Biochemist: The target is a DUF1572 domain-containing protein from Bacillales: MILIKKAMLDNMAKIKKQGDGTLAQLSEAQLLWQPDQNSNSIEILVKHLEGNIRSRSTDFLTTDGEKANRVRDDEFRSDYASKEAIIACWEAAWRQFFAQVNNLSDDDFDREVSLKGATLSVTEALVTQIVHYSGHIGQMMYIGKLVMQDDWQTLSIPKVQ

The starting minibinder is: MEENLARAFVLLANNAGNDEVAQAMVKMLIKLQKGEVSDEEFREFLKEIAKEYSPDIYKEYFG

Structure prediction before any mutation:
């Protein structure tokens, strides 16, 4: 299981770098832009990511992953945050996630945790998190492409034609 | 379990694009952890997932 832990950390570090590159390319106004009333801005996606990670990671092994004090609706409203505040929120979220995973011993992978009252293995809970967070970074990149159009700097190696 | 196989597992779980596939993969990993399946049986399981859902991962880790 320690090799699975290492693989999770390595994969999510690469996924975070894609988000880093997205945030770096966009202006403050572009980070606040909503594609429509049914679609989240990058600011909102960062706020939701932070709220989710904080809820899941806090006392991960001993408390339910959906904290009673989480105000999820607040994550989906714009704070009109500065670019610096959005990046700080992003970095704080990832510090919590990487701490959550780094602090797991090999024996901790034998344990079960609770999420919304359901019992999950530690591995199942972590896989659920990485799939969810990777999806949000994909949404951030898609918004970045829409906003930047021809100015978008590719975050992966382009195929040679 | 080898490091390459652990990397393939995480990449497949993340990139299969299907929650049922990811859940099935976790169940098989738990069986491996409990000694109910061998490393080779687990490798063959991941190989079949990669073959069906990710040609690039299949080529890199199993091809």
């Amino acid at each position: 299981m320690i090799l699975i832990k290492k693989a999770m950390l390595d994969n999510m570090a690469k996924i975070k770098k894609q988000g880093d590159g997205t945030l770096a390319q966009l202006s403050e106004a572009q980070l606040l832009w909503q594609p429509d009333q049914n679609s989240n801005s990058i600011e909102i996606l960062v706020k939701h990511l932070e709220g989710n990670i904080r809820s899941r990671s806090t006392d991960f092994l001993t408390t339910d992953g959906e904290k009673a004090n989480r105000v999820r609706d607040d994550e989906f409203r714009s704070d009109y945050a500065s670019k610096e505040a959005i990046i700080a929120c992003w970095e704080a979220a990832w510090r919590q996630f990487f701490a959550q995973v780094n602090n797991l011993s090999d024996d901790d992978f034998d344990r079960e945790v609770s999420l919304k009252g359901a019992t999950l293995s530690v591995t199942e809970a972590l896989v659920t998190q990485i799939v969810h967070y990777s999806g949000h970074i994909g949404q951030m990149m898609y918004i970045g492409k829409l906003v930047m159009q021809d100015d978008w700097q590719t975050l992966s190696i382009p195929k040679v034609q | 379990m080898e490091e390459n196989l652990a990397r393939a597992f995480v990449l497949l779980a993340n990139n299969a694009g299907n929650d049922e596939v990811a859940q099935a993969m976790v169940k098989m990993l738990i069986k491996l952890q409990k000694g109910e399946v061998s490393d080779e049986e687990f490798r063959e399981f991941l190989k079949e997932i990669a073959k069906e859902y990710s040609p690039d991962i299949y080529k890199e880790y199993f091809g």

Structural biologist: Every structure and binding outcome here comes from computation rather than experiment.

Biochemist: What does R7H/V10K do to the binder?

Structural biologist: It is predicted to bind worse than the start. Both positions sit in helix 1, where Arg7 forms a salt bridge with target Asp10 and Val10 rests against target Ala7, Met8 and Asn11. The variant cannot be placed reliably, but burying lysine's charge in that largely nonpolar patch is plausibly costly.

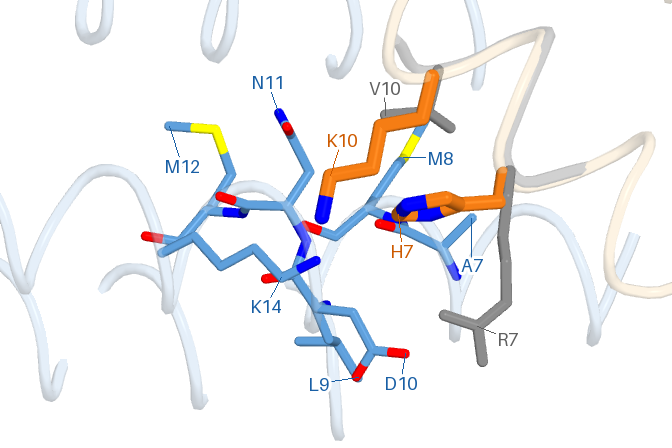
R7H/V10K overlaid on the earlier pose near target Ala7, Met8, Asp10 and Asn11, with old side chains gray, new ones orange and target residues blue. The close-ups each come from a single predicted structure, whose polar contacts are dashed; only those that persist from model to model count as bonds in the text.

Biochemist: What about M1F/V26N?

Structural biologist: The calculation disfavors it. Binder Met1 originally touches target Ile4, while Val26, in helix 2, meets target Thr123, Glu124 and Val127. No dependable pose emerges; polar asparagine may be a poor partner for Val127.

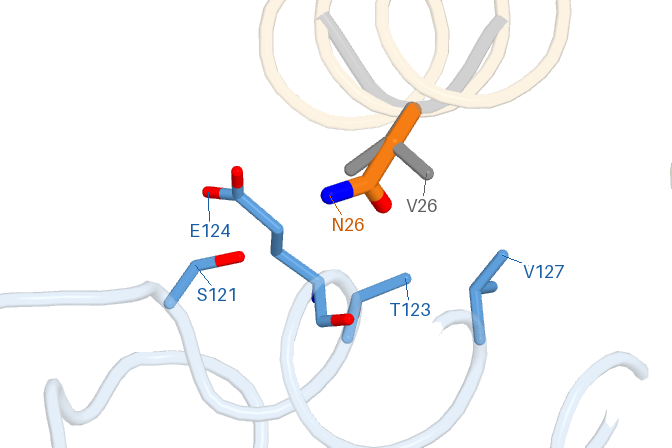
V26N overlaid on the earlier pose beside target Thr123, Glu124 and Val127.

Biochemist: And L29R/Q33R?

Structural biologist: Predicted binding is worse, and the placement uncertain. In helix 2, Leu29 covers target Met1 and Ile4, and Gln33 touches that methionine and hydrogen-bonds to target Asp110. Two long, charged side chains probably suit this partly greasy surface poorly.

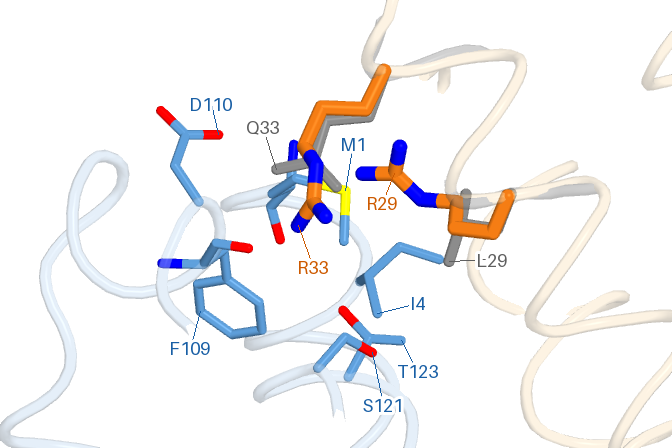
L29R/Q33R superimposed on the earlier pose near target Met1, Ile4 and Asp110.

Biochemist: How does A6R/V10K fare?

Structural biologist: It is disfavored by the calculation. Binder Ala6 nestles against target Leu3 and Ile4, one helical turn from binder Val10. Both gain bulk and charge, which could disrupt close packing, though there is no reliable pose to inspect.

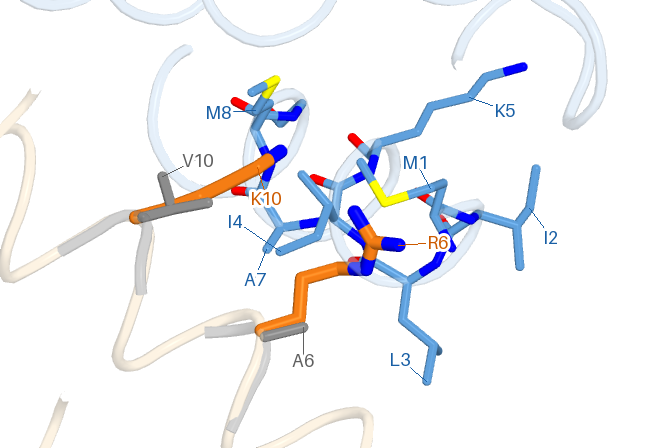
A6R/V10K overlaid on the earlier pose near target Leu3, Ile4, Ala7 and Met8.

Biochemist: What happens with R7K/V10W?

Structural biologist: This variant is predicted to bind worse, with no settled arrangement. Lysine keeps the charge that pairs with target Asp10, while tryptophan may be too large for valine's place against target Ala7 and Met8. Either could be responsible.

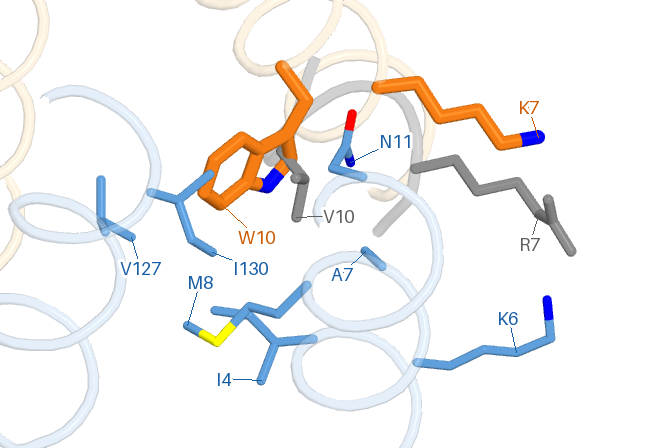
R7K/V10W with target Lys6, Ala7, Met8 and Asn11.

Biochemist: And L11F/L29K?

Structural biologist: The calculation disfavors the pair. Binder Leu11 only grazes target Asn11, whereas Leu29 makes hydrophobic contact with target Met1 and Ile4. Adding charge there is the likelier problem, although the new geometry is uncertain.

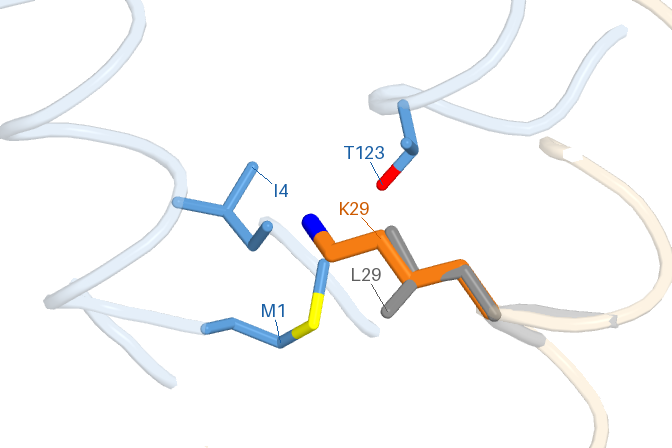
L29K laid over the earlier pose beside target Met1, Ile4 and Thr123.

Biochemist: What does R7Q/N14L give?

Structural biologist: It is predicted to bind far better and becomes the best design so far. Binder Gln7 gives up arginine's salt bridge, but avoids its like-charge clash with target Lys6 and hydrogen-bonds to target Asn11. Leu14 trades asparagine's hydrogen bond to target Ser134 for packing against target Ile15 and Ile130. Less repulsion and more hydrophobic burial may both contribute.

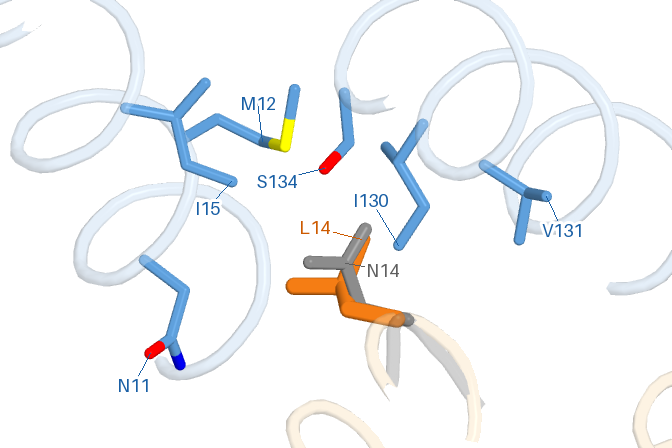
N14L among target Met12, Ile15, Ile130 and Ser134.

Biochemist: On that background, what about E3K/V10E?

Structural biologist: It is strongly disfavored and has no trustworthy pose. Reversing binder Glu3's charge would remove its salt bridge to target Lys6, and Glu10 would press a carboxylate against target Ala7 and Met8.

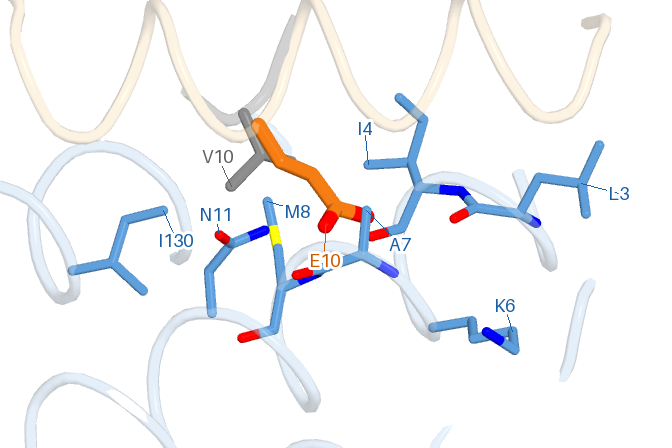
V10E overlaid on the earlier pose near target Ala7, Met8 and Asn11.

Biochemist: And E2W/D19A?

Structural biologist: Predicted binding is far worse. Binder Glu2 and Asp19 only brush target Leu3 and Val131, respectively, and neither replacement holds a steady contact. The binder shifts and loses its salt bridge from Glu3 to target Lys6, for reasons the local contacts leave unexplained.

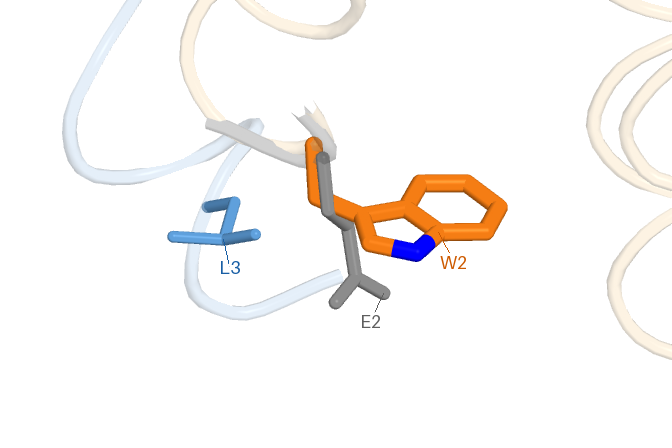
E2W with target Leu3.

Biochemist: How about L11M/A13G?

Structural biologist: The calculation strongly disfavors it and leaves the placement unresolved. Binder Leu11 skims target Asn11, and Ala13 skims target Val127 and Val131, so contacts explain little. Glycine may destabilize helix 1.

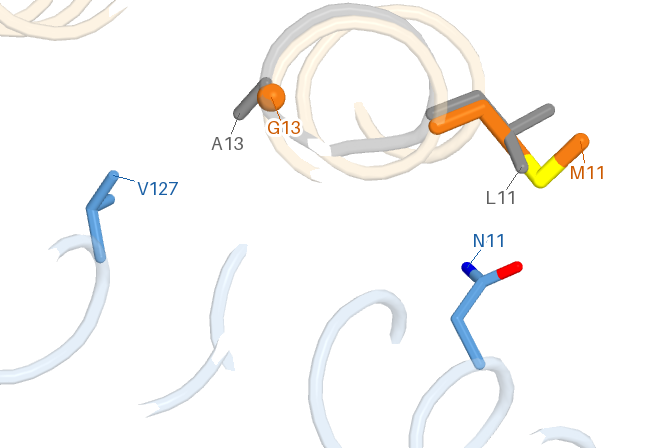
L11M/A13G with target Asn11 and Val127.

Biochemist: What comes of E2D/V26A?

Structural biologist: It is favored by the calculation, and both mutations carry forward. Binder Asp2, like glutamate, hardly reaches target Leu3. Ala26 lets go of target Thr123 but keeps Glu124 and Val127. Binder Lys27, Leu29 and Ile30 gain contacts with target Glu124, Thr123 and Ser121, respectively, suggesting that the smaller side chain lets helix 2 settle closer.

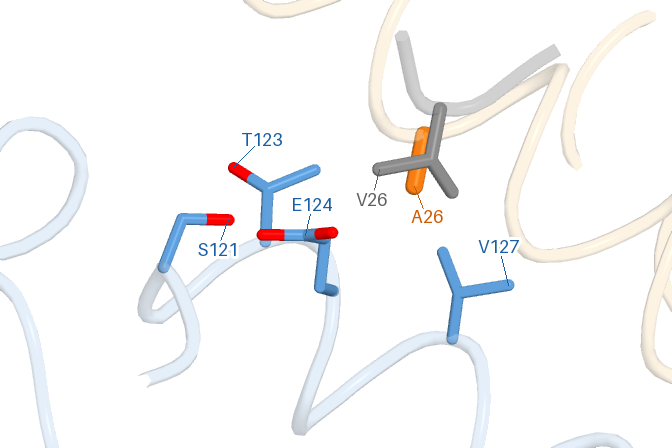
V26A beside target Ser121, Thr123, Glu124 and Val127.

Biochemist: And V10W/Q33W?

Structural biologist: That variant is predicted to bind far worse. Large rings replace binder Val10, against target Ala7, Met8 and Asn11, and binder Gln33, against target Met1. Crowding is plausible, but the pose is too uncertain to tell.

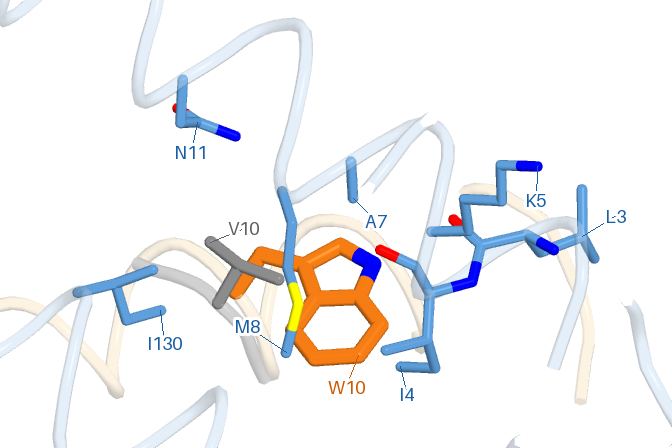
V10W superimposed on the earlier pose near target Ala7, Met8 and Asn11.

Biochemist: What about Q7R/Q33E?

Structural biologist: The calculation disfavors it. Restoring binder Arg7 loses the hydrogen bond to target Asn11. Glu33 still touches target Met1, though its charge may repel nearby Asp110. Packing against target Met12, Ser121 and Thr123 is also lost elsewhere.

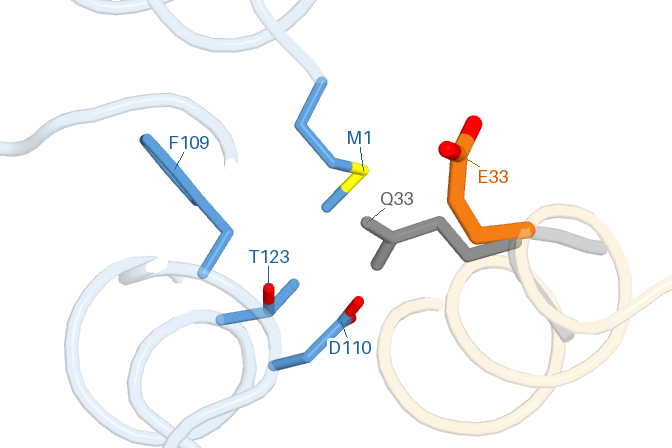
Q33E near target Met1, Phe109, Asp110 and Thr123.

Biochemist: How does D2P/K27R compare?

Structural biologist: It is predicted to bind worse than the best design so far. Binder position 2 still just grazes target Leu3, and Arg27 adds a salt bridge to target Glu124. However, binder Leu29 loses target Thr123, and Ile30 loses target Ser121 and Glu124, which may outweigh the new charge pair.

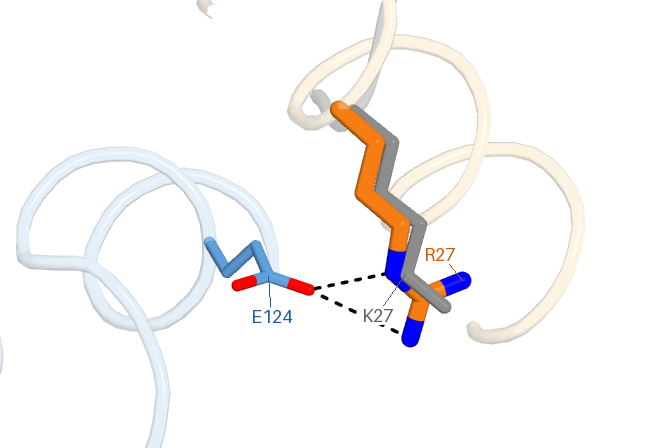
K27R beside target Glu124.

Biochemist: And Q7N/I30V?

Structural biologist: Predicted binding is better, making this the best design so far. Each side chain shrinks by one carbon. Binder Asn7 keeps the hydrogen bond to target Asn11, which binder Leu11 now also lies against. Val30 retains target Thr123 but releases Ser121 and Glu124. A closer fit of helix 1 might explain the gain, though neither mutation is isolated.

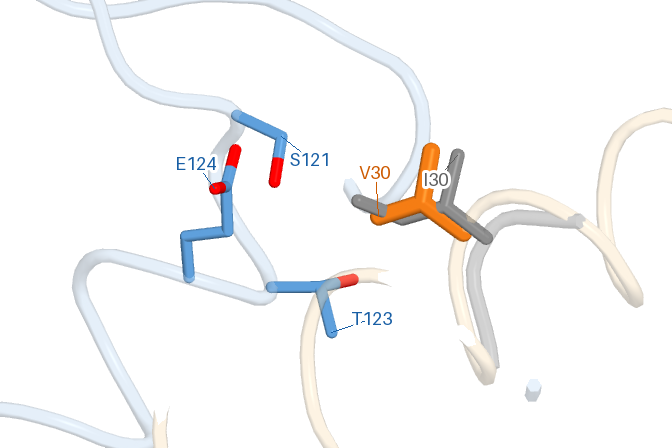
I30V with target Ser121, Thr123 and Glu124.

Biochemist: What does V10W/Q33L do from there?

Structural biologist: It is strongly disfavored. Binder Trp10 keeps valine's partners, adds target Ile4, Val127 and Ile130, and hydrogen-bonds to the Ile4 backbone. Yet binder Phe9 loses target Ile4, and Leu29 loses target Met1. Leu33 also cannot make glutamine's hydrogen bonds to target Asp110, Thr123 and the Phe109 backbone. The extra packing apparently fails to compensate.

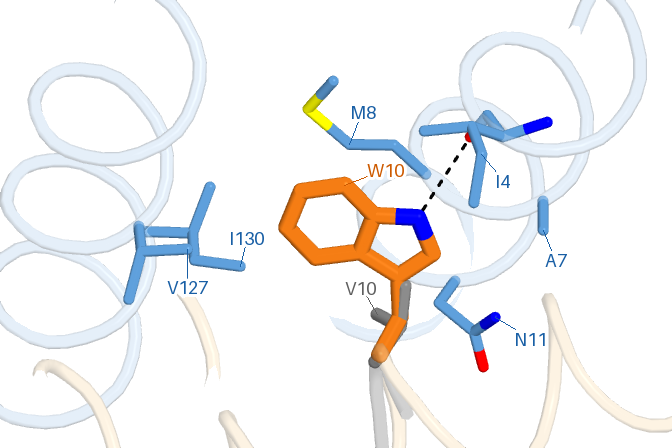
V10W among target Ile4, Ala7, Met8, Asn11, Val127 and Ile130.

Biochemist: What about L14Y/G17L?

Structural biologist: It is predicted to bind far worse. Binder Tyr14 keeps target Met12 and Ile130, reaches Ile15, and hydrogen-bonds to Gln18 and, through its backbone, Ser134. Loop position 17 makes no lasting contact either way, but may need glycine's flexibility. Elsewhere, binder Glu3 approaches the like-charged target Asp10, and Gln33 loses its bond to the target's Phe109 backbone.

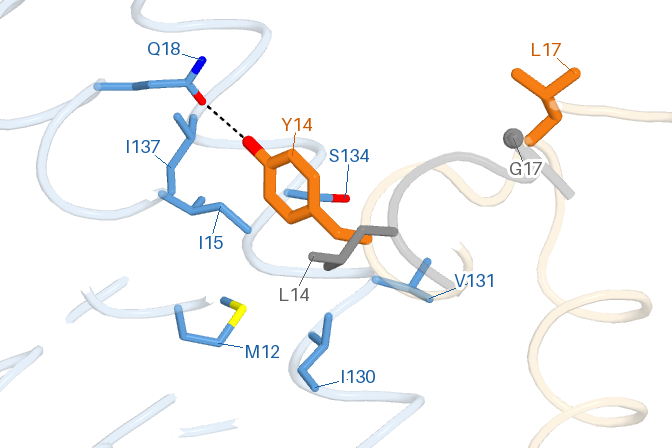
L14Y/G17L near target Met12, Ile15, Gln18, Ile130 and Ser134.

Biochemist: And F9Y/L29F?

Structural biologist: The calculation disfavors it heavily. Binder Tyr9 retains phenylalanine's contacts with target Ile4 and Val127, while Phe29 keeps target Ile4 and Thr123 but loses Met1. Binder Val30 and Gln33 both lose hold of Thr123, perhaps because the added bulk displaces helix 2.

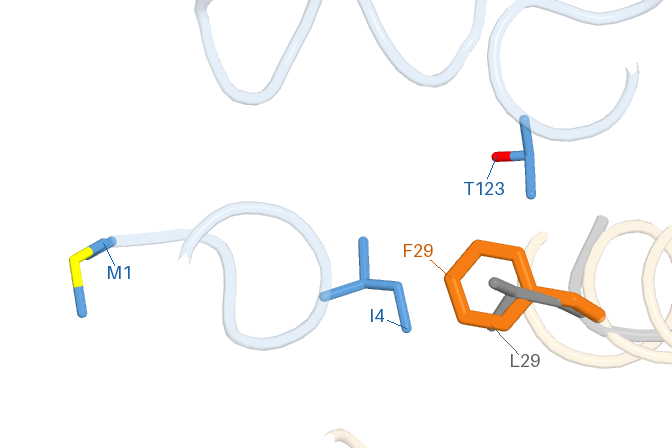
L29F beside target Met1, Ile4 and Thr123.

Biochemist: Which design ranks best overall?

Structural biologist: The one carrying E2D/R7N/N14L/V26A/I30V, which has a confidently modelled interface and is predicted to bind far better than the start: MDENLANAFVLLALNAGNDEVAQAMAKMLVKLQKGEVSDEEFREFLKEIAKEYSPDIYKEYFG

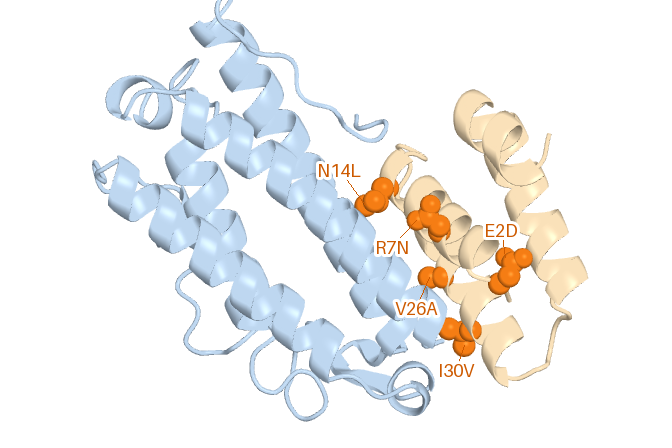
The final complex, with the target pale blue, the binder pale orange and side chains that differ from the start as orange spheres.

Biochemist: So what does this target want from a binder?

Structural biologist: The mutations come in pairs, so individual preferences are inferred. On helix 1, the predictions favor compact, nonpolar Ala6 and Val10 against the target's Leu3, Ile4, Ala7 and Met8, with Phe9 spanning target Ile4 and Val127, and Leu14 against target Met12 and Ile130. Alongside, acidic Glu3 pairs with target Lys6, and a neutral amide at binder position 7 bonds to target Asn11.

On helix 2, they favor small Ala26 against target Glu124 and Val127, aliphatic Leu29 and Val30 around target Thr123, and Gln33 hydrogen-bonding to target Phe109, Asp110 and Thr123. They disfavor variants with charge or extra bulk at binder positions 6, 10 and 29, glycine within helix 1, or new contacts gained at the expense of several existing ones.